# Editing a nanobody against a DUF1027 domain-containing protein

The target is a DUF1027 domain-containing protein from the Terrabacteria group, and the sequence here may be one domain of it.

Target sequence: MIIETEVGSFEIVKNYRDAFDITKFVERYVDVAFDRYTYIVGDMASDILRLRGFSQDPKGVNGYKKIPDYINESCNHNCPFYVLKRIKKEQVKV

The binder is a 125-residue nanobody, numbered sequentially along its chain rather than by an antibody scheme.

Starting design: QVQLQESGGGLVQPGGSLRLSCAASGLTSSIQLMGWFRQAPGKEREFVAMIAWNSPSTDYADSVKGRFTISRDNGKNTVYLQMDSLKPEDTAVYYCAASRRFSSGYRRPEKYDSWGQGTQVTVSS

Computed backbone of the complex, before any changes:
Amino acid sequence: MIIETEVGSFEIVKNYRDAFDITKFVERYVDVAFDRYTYIVGDMASDILRLRGFSQDPKGVNGYKKIPDYINESCNHNCPFYVLKRIKKEQVKV
Amino acid sequence: QVQLQESGGGLVQPGGSLRLSCAASGLTSSIQLMGWFRQAPGKEREFVAMIAWNSPSTDYADSVKGRFTISRDNGKNTVYLQMDSLKPEDTAVYYCAASRRFSSGYRRPEKYDSWGQGTQVTVSS
């Protein structure tokens, strides 16, 4: 499923327990923190949305292959979470 | 292109209820956000409610919270506005709107790409 937002276009790769809320995602999104990342993981471990970015380079410090370990460490009670993959598009000028 | 058609408006007594419908047609797969707005004579168009198309996210104007409920049926490409406990100040033309992009500015009419022609709601004793 593809979502189009003011902060970018994304594919929902995983939506465990219907965790994705587009308003909360956009409200939590900070461009300087997340624009560089291809993958964004959202989790509800503390009943508050937390976002974490992961890079497309699987061997990088924040490589996307680390997402499963991040989830296991962060979702210690089978918490709701989602994984988004950024779709590269040219920006639409206003 | 998305085309929107409202229905369900009418005349109702104070305390009564109406259910508005907004049927979408055309490129409905492009819809990301739907909203209801209203405009009373001599006033600016004001936000009433919004619903995200592919996420369980809704919001309401403070003046209608607890009385109005927005919902959707994606199989019918239709959004509903259930209006309960209606008051004379709810009298307006109600407009359905849609956007190809979700925006946190969904209360602003300029964030919407498509508009219906409106349906009249009159609350009068």
């Amino acid at each position: 499923m593809i979502i189009e937002t003011e902060v970018g276009s994304f594919e929902i790769v995983k939506n465990y327990r219907d965790a994705f809320d587009i308003t909360k995602f956009v409200e939590r999104y900070v461009d300087v923190a997340f624009d560089r990342y291809t993958y964004i993981v959202g989790d509800m471990a503390s009943d508050i949305l937390r976002l974490r970015g992961f890079s497309q380079d699987p061997k990088g410090v924040n490589g996307y292959k680390k997402i499963p370990d991040y989830i296991n460490e962060s979702c210690n009670h089978n918490c709701p979470f989602y994984v988004l993959k950024r779709i590269k598009k040219e920006q639409v000028k206003v | 292109q998305v085309q929107l058609q409202e229905s369900g408006g009418g005349l109702v007594q104070p305390g009564g209820s109406l259910r508005l419908s907004c049927a979408a047609s055309g490129l409905t797969s492009s819809i990301q956000l739907m909203g209801w707005f209203r405009q009373a004579p001599g006033k600016e168009r004001e936000f009433v409610a919004m619903i995200a198309w592919n996420s369980p996210s809704t919001d309401y104007a403070d003046s209608v919270k607890g009385r109005f409920t927005i919902s959707r049926d994606n199989g019918k490409n239709t959004v509903y506005l259930q209006m309960d406990s209606l008051k004379p100040e709810d009298t307006a033309v109600y407009y359905c709107a849609a956007s190809r992009r979700f925006s946190s500015g969904y209360r602003r009419p300029e964030k919407y790409d498509s508009w219906g022609q409106g349906t009249q709601v009159t609350v009068s004793s």

The target's site combines strand residues I3, E4, T5 and I12, loop residues M1, E6, F20 and D21, and a helical stretch from I22 to E27. Every structure and outcome below is a computed prediction, with no laboratory measurement behind it. All edits are to the binder, and each variant is built on and compared with the current lead, initially the starting design.

## Q to N at position 32, F to M at position 102

This pair seems, in the prediction, to hurt binding badly. In the lead, Q32 in CDR1 hydrogen-bonds to the backbone of target E4, while F102 in CDR3 rests against target T5, I22, T23 and V26. The variant has no reliable placement. Shorter reach at 32 or the missing ring at 102 could be responsible.

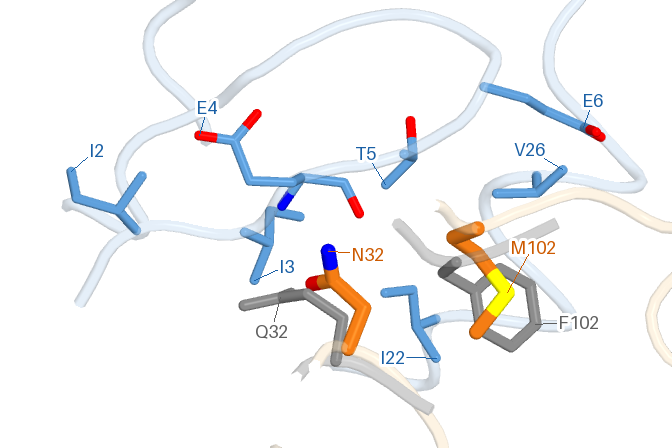
Q to N at 32 and F to M at 102, overlaid on the earlier pose near target E4, T5 and I22, with old side chains gray, new ones orange and target residues blue. Only one of the repeated predictions is pictured each time, with dashes for its possible hydrogen bonds; a bond that most other predictions lack is treated as absent in the text.

## N to D at position 54, F to I at position 102

Predicted affinity after these edits stands far below that of the current lead, and the binding mode is unresolved. N54 in CDR2 lies against target M1, where aspartate would bring charge to a greasy side chain. Isoleucine keeps position 102 hydrophobic but may fit poorly where a flat ring sat.

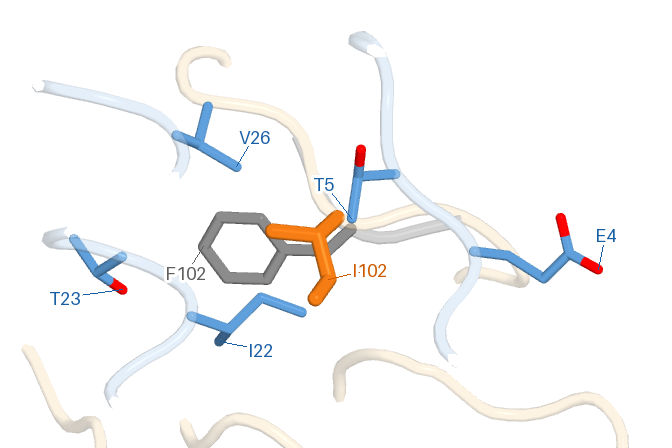
F to I at 102, overlaid on the earlier pose near target T5, I22 and V26.

## S to V at position 55, S to E at position 104

Computationally, this variant binds very unfavorably compared with the current lead and finds no dependable pose. Valine lacks the hydroxyl of S55, which hydrogen-bonds to the backbone of target F20 and I22. S104 bonds to target E6, which a glutamate would probably repel.

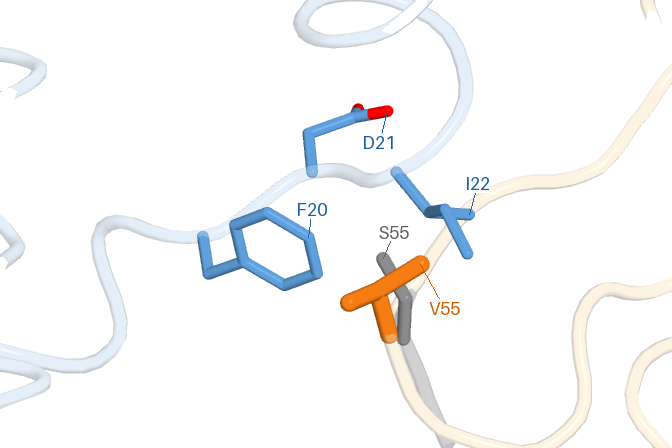
S to V at 55, overlaid on the earlier pose near target F20, D21 and I22.

## R to E at position 101, F to I at position 102, S to L at position 104

The prediction marks this as probably a much worse binder, with no trustworthy placement. R101 only grazes target E4 and T5, but reversing its charge puts an acid beside an acidic strand. The ring at 102 and the hydroxyl at 104 also disappear, so the cause is ambiguous.

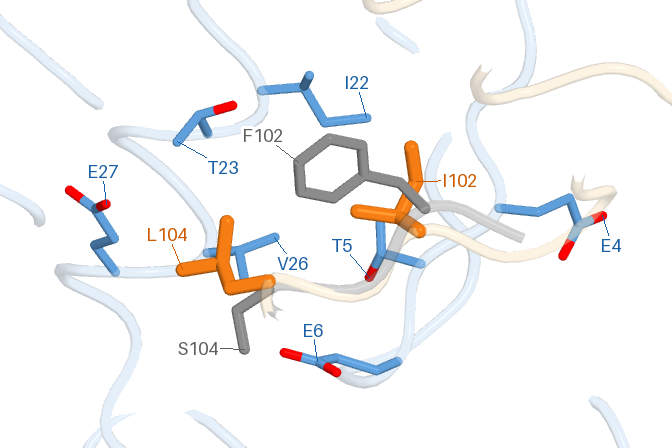
F to I at 102 and S to L at 104, overlaid on the earlier pose near target E6, I22 and V26.

## F to Y at position 102, Y to H at position 106

These edits seem to hurt predicted binding. Y102 keeps phenylalanine's packing and its backbone hydrogen bonds with target E4 and E6, and adds a bond to target T23. Position 106 in CDR3 has no steady contact before or after. The contacts do not explain the drop.

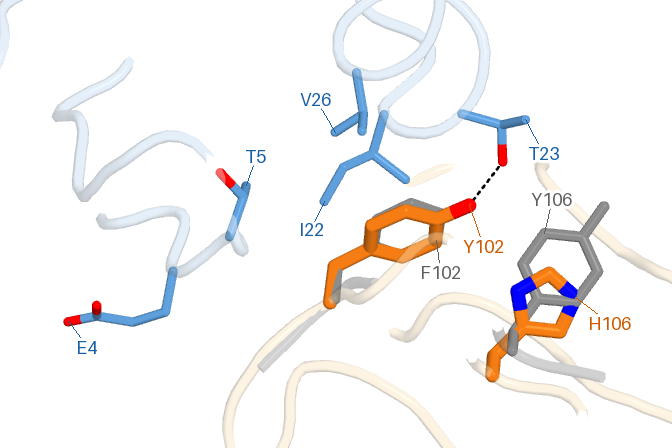
F to Y at 102 and Y to H at 106, with target T5, I22, T23 and V26.

## R to P at position 101, F to D at position 102

Modelled affinity stands far below the lead's, and no clear pose emerges. Proline restricts the backbone just before position 102 pairs with the target strand, which may disturb that pairing. Aspartate puts a charge where a ring lay against target I22 and V26.

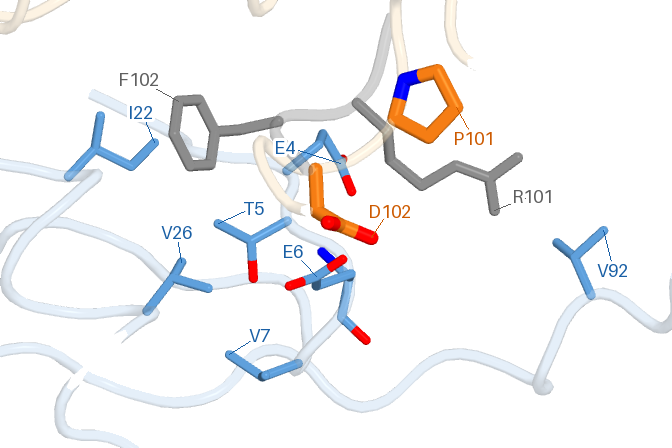
R to P at 101 and F to D at 102, overlaid on the earlier pose near target E4, T5 and E6.

## M to L at position 34, F to V at position 102, S to T at position 104

Computationally, this variant binds far less favorably than the lead, and its placement is uncertain. M34 in CDR1 has no steady target contact. Valine probably covers too little of the surface under F102, and threonine adds a branch where S104 meets target E6.

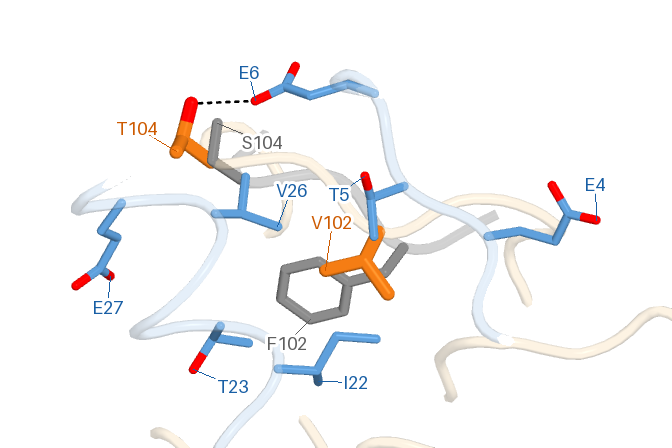
F to V at 102 and S to T at 104, with target E6, I22 and V26.

## R to K at position 100, S to K at position 104

This is probably a better binder by prediction, and it becomes the current lead. Position 100 in CDR3 only brushes target E4 with either residue. K104 gives up serine's side-chain bond to target E6, keeps the backbone bond and reaches target V26, while binder R101 now leans on E6. Lysine's long, positively charged side chain plausibly suits this acidic area, though neither edit is tested alone.

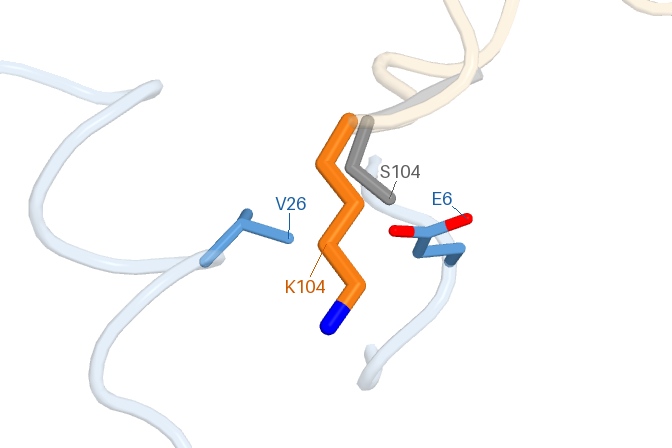
S to K at 104, with target E6 and V26.

## F to L at position 102, Y to D at position 106

The pair seems to hurt computed binding severely, leaving no convincing pose. Leucine is hydrophobic but may not reproduce the broad face of F102. Y106 skims target T23 in this lead, and aspartate there adds negative charge near an already acidic site.

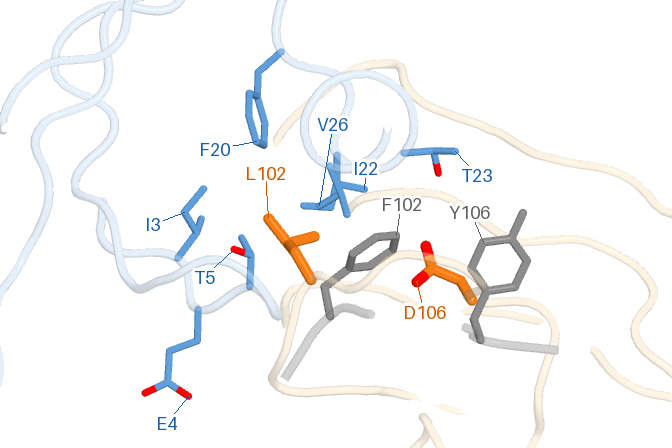
F to L at 102 and Y to D at 106, with target T5, I22, T23 and V26.

## S to N at position 55, F to Y at position 102

Expected affinity stands below that of the current lead. N55 keeps serine's bonds to the target backbone and extends its packing to target F20 and D21. Y102 again bonds to target T23. The added contacts do not account for the decline, although burying extra polar groups may carry a cost.

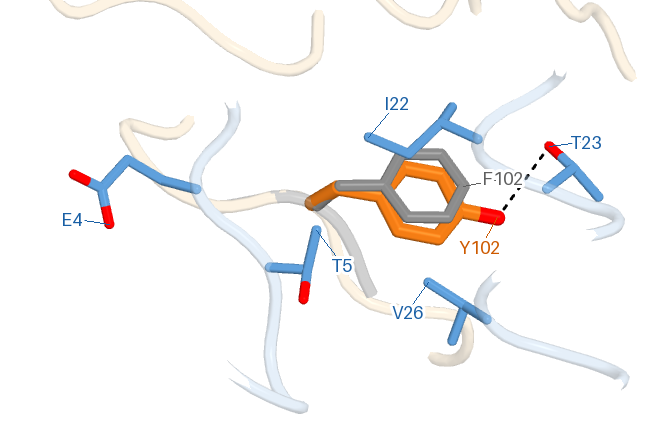
F to Y at 102, with target T5, I22, T23 and V26.

## S to R at position 55, S to Q at position 103

Computationally, this variant compares very unfavorably with the lead and cannot be placed with confidence. Both serines make short-range hydrogen bonds, S55 to the backbone of target F20 and I22, and S103 in CDR3 to target E6. The longer replacements may crowd those spots.

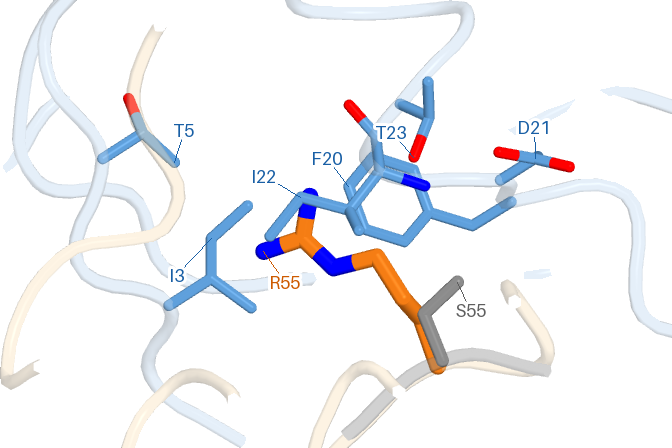
S to R at 55, overlaid on the earlier pose near target F20, D21 and I22.

## F to Y at position 102, K to S at position 104, Y to H at position 106

The prediction points to a probably worse binder. S104 regains its side-chain bond to target E6 but loses target V26, binder R101 no longer rests on E6, and H106 loses a faint contact with target T23. New bonds to T23 from binder Y102 and S57 apparently do not compensate.

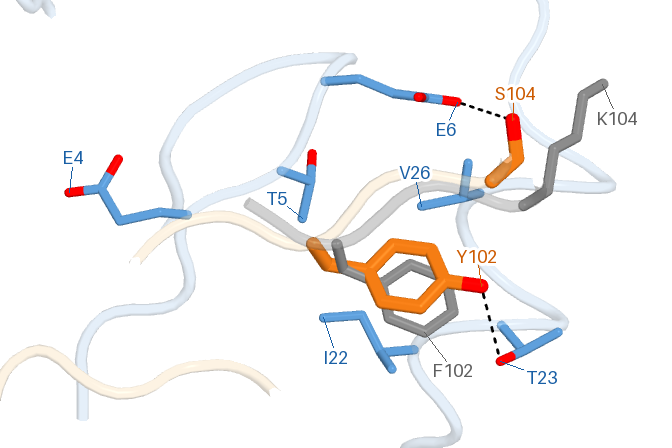
F to Y at 102 and K to S at 104, with target E6, T23 and V26.

## P to M at position 56, S to T at position 57, R to S at position 101

Together these seem to hurt predicted binding greatly, and the pose is undetermined. In CDR2, P56 grazes target F20, and S57 hydrogen-bonds to target D21 and T23, so changing both may reshape the loop. Serine at 101 also removes the long side chain lying along target T5 and E6.

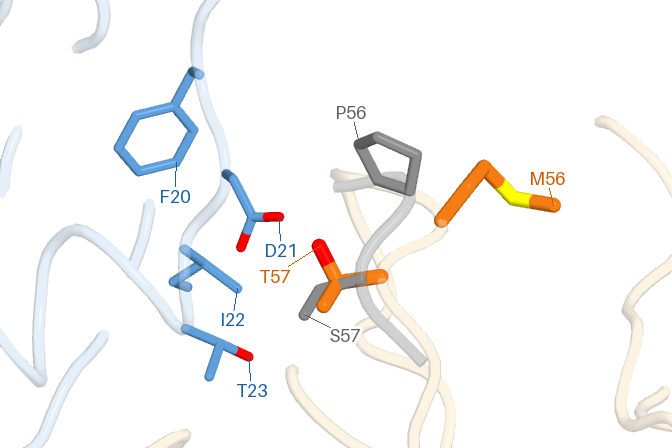
P to M at 56 and S to T at 57, overlaid on the earlier pose near target F20, D21 and T23.

## K to R at position 100, F to Y at position 102

Computed affinity stands below the lead's. Position 100 still only brushes target E4, and Y102 again adds its bond to target T23. Tyrosine recurs in declines with different partner edits, suggesting that its hydroxyl is unwelcome, though no variant isolates it.

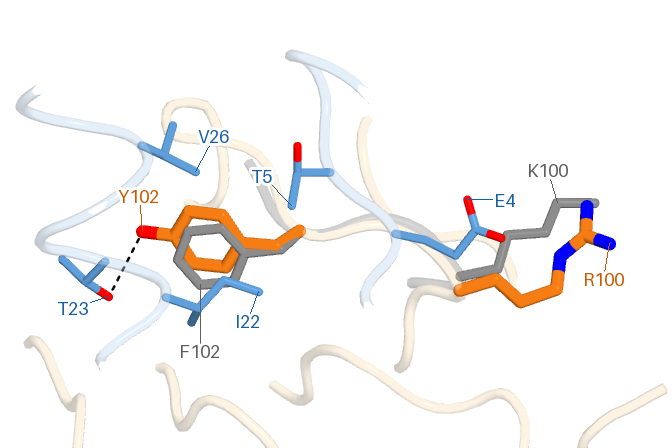
K to R at 100 and F to Y at 102, with target E4, T5 and T23.

## S to T at position 55, F to I at position 102, Y to D at position 106

Computationally, this variant binds far less favorably than the lead, with no settled pose. Threonine keeps a hydroxyl at 55 but adds bulk against the target's F20 loop. The loss of the ring at 102 and the acid at 106 are equally possible causes.

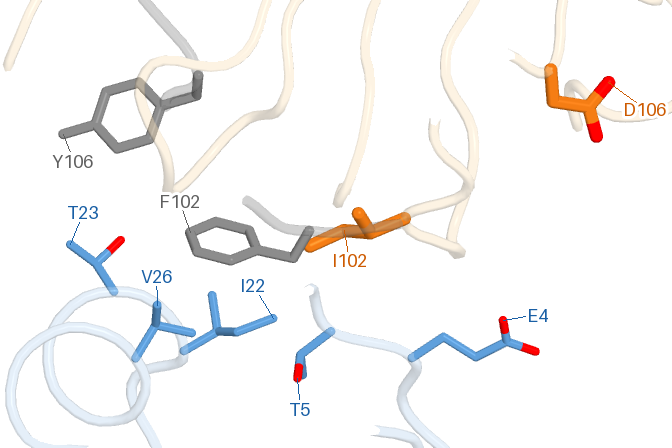
F to I at 102 and Y to D at 106, with target I22, T23 and V26.

## N to G at position 54, K to S at position 104

The prediction reads as probably a worse binder. Glycine keeps only a trace of asparagine's contact with target M1, and S104 trades packing against target V26 for a bond to target E6. Both edits remove side-chain surface, which may explain the loss.

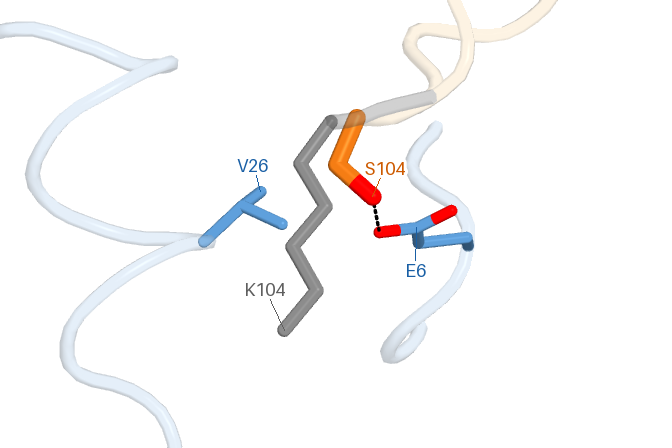
K to S at 104, with target E6 and V26.

## Q to T at position 32, N to Y at position 54

This pair seems to help predicted binding and is carried into the lead. T32 loses glutamine's bond to target E4 and only grazes E4 and I22. Where asparagine met just target M1, Y54 spreads across M1, I3, F20 and I22 and forms a backbone hydrogen bond with I22. Binder S55 lets go of I22 and bonds to target D21 and T23, while S57 keeps only packing with T23. A ring covering this hydrophobic patch is the likeliest source of the gain, but T32 may contribute.

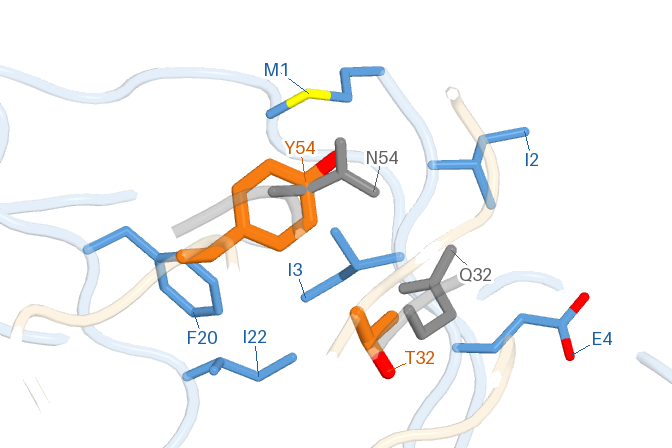
Q to T at 32 and N to Y at 54, with target M1, I3, E4, F20 and I22.

## S to G at position 55, P to R at position 56, K to G at position 100

Predicted affinity stands above that of the current lead, and all three edits are kept. G55 exchanges serine's bonds to target D21 and T23 for a backbone bond with target F20. R56 bonds to D21 through its backbone, where proline, which lacks an amide hydrogen, only grazed it. Binder S57 also gains bonds to D21. G100 still brushes target E4, and binder R101 loses a bond to the backbone of target T5. A more flexible CDR2 may fit the target loop better, though the credit cannot be divided.

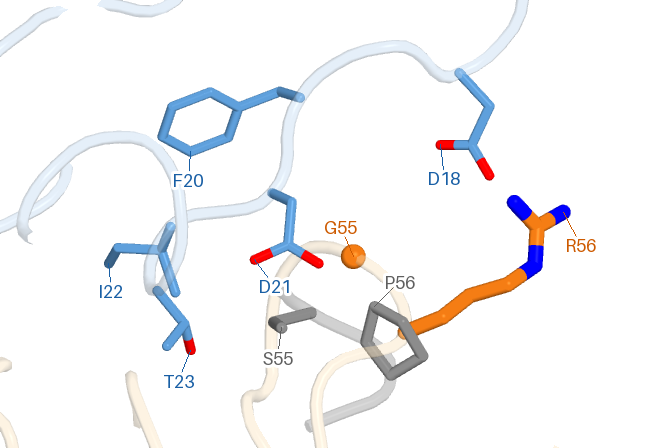
S to G at 55 and P to R at 56, with target F20, D21 and T23.

## G to S at position 55, K to T at position 104

Computationally, this variant binds very unfavorably compared with the lead, and no reliable pose remains. Serine works at 55 in earlier leads but may not fit the revised loop. Threonine lacks the charge and reach of K104, which in this lead lies against target V26 and E27.

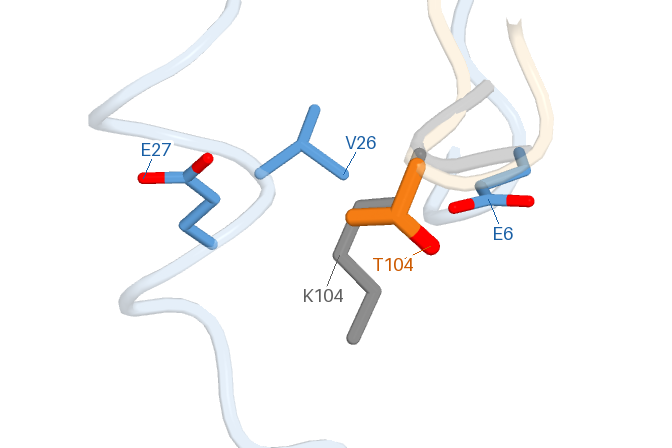
K to T at 104, overlaid on the earlier pose near target E6, V26 and E27.

## The resulting design

The best design overall carries T32, Y54, G55, R56, G100 and K104. It is predicted to bind far better than the starting design, with a confidently modelled interface.

Final sequence: QVQLQESGGGLVQPGGSLRLSCAASGLTSSITLMGWFRQAPGKEREFVAMIAWYGRSTDYADSVKGRFTISRDNGKNTVYLQMDSLKPEDTAVYYCAASGRFSKGYRRPEKYDSWGQGTQVTVSS

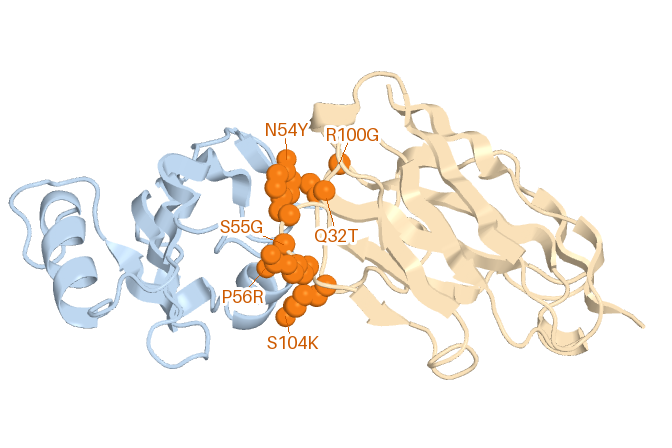
The final complex, with the target pale blue, the binder pale orange and side chains that differ from the start as orange spheres.

## What this target wants

The predictions favor two aromatic anchors. Binder F102 covers target T5, I22, T23 and V26 while its backbone pairs with E4 and E6. Binder Y54 covers target M1, I3, I12, F20 and I22, with T32 also against I22.

Around these anchors, they favor a CDR2 that hydrogen-bonds to target F20 and D21, largely by backbone, through G55, R56 and S57. In CDR3, they favor a small hydroxyl at 103 for target E6, flanked by long, basic side chains: R101 along target E4 to E6, and K104 against V26 and E27. Position 100 appears to need no side chain.

They disfavor nonaromatic residues at 102 most consistently, and tyrosine there less severely despite its extra hydrogen bond. Added acids near this acidic site, anything larger than serine at 55, and shortening K104 also accompany weaker predicted binding. Every variant combines edits, so these preferences are inferences from recurring patterns.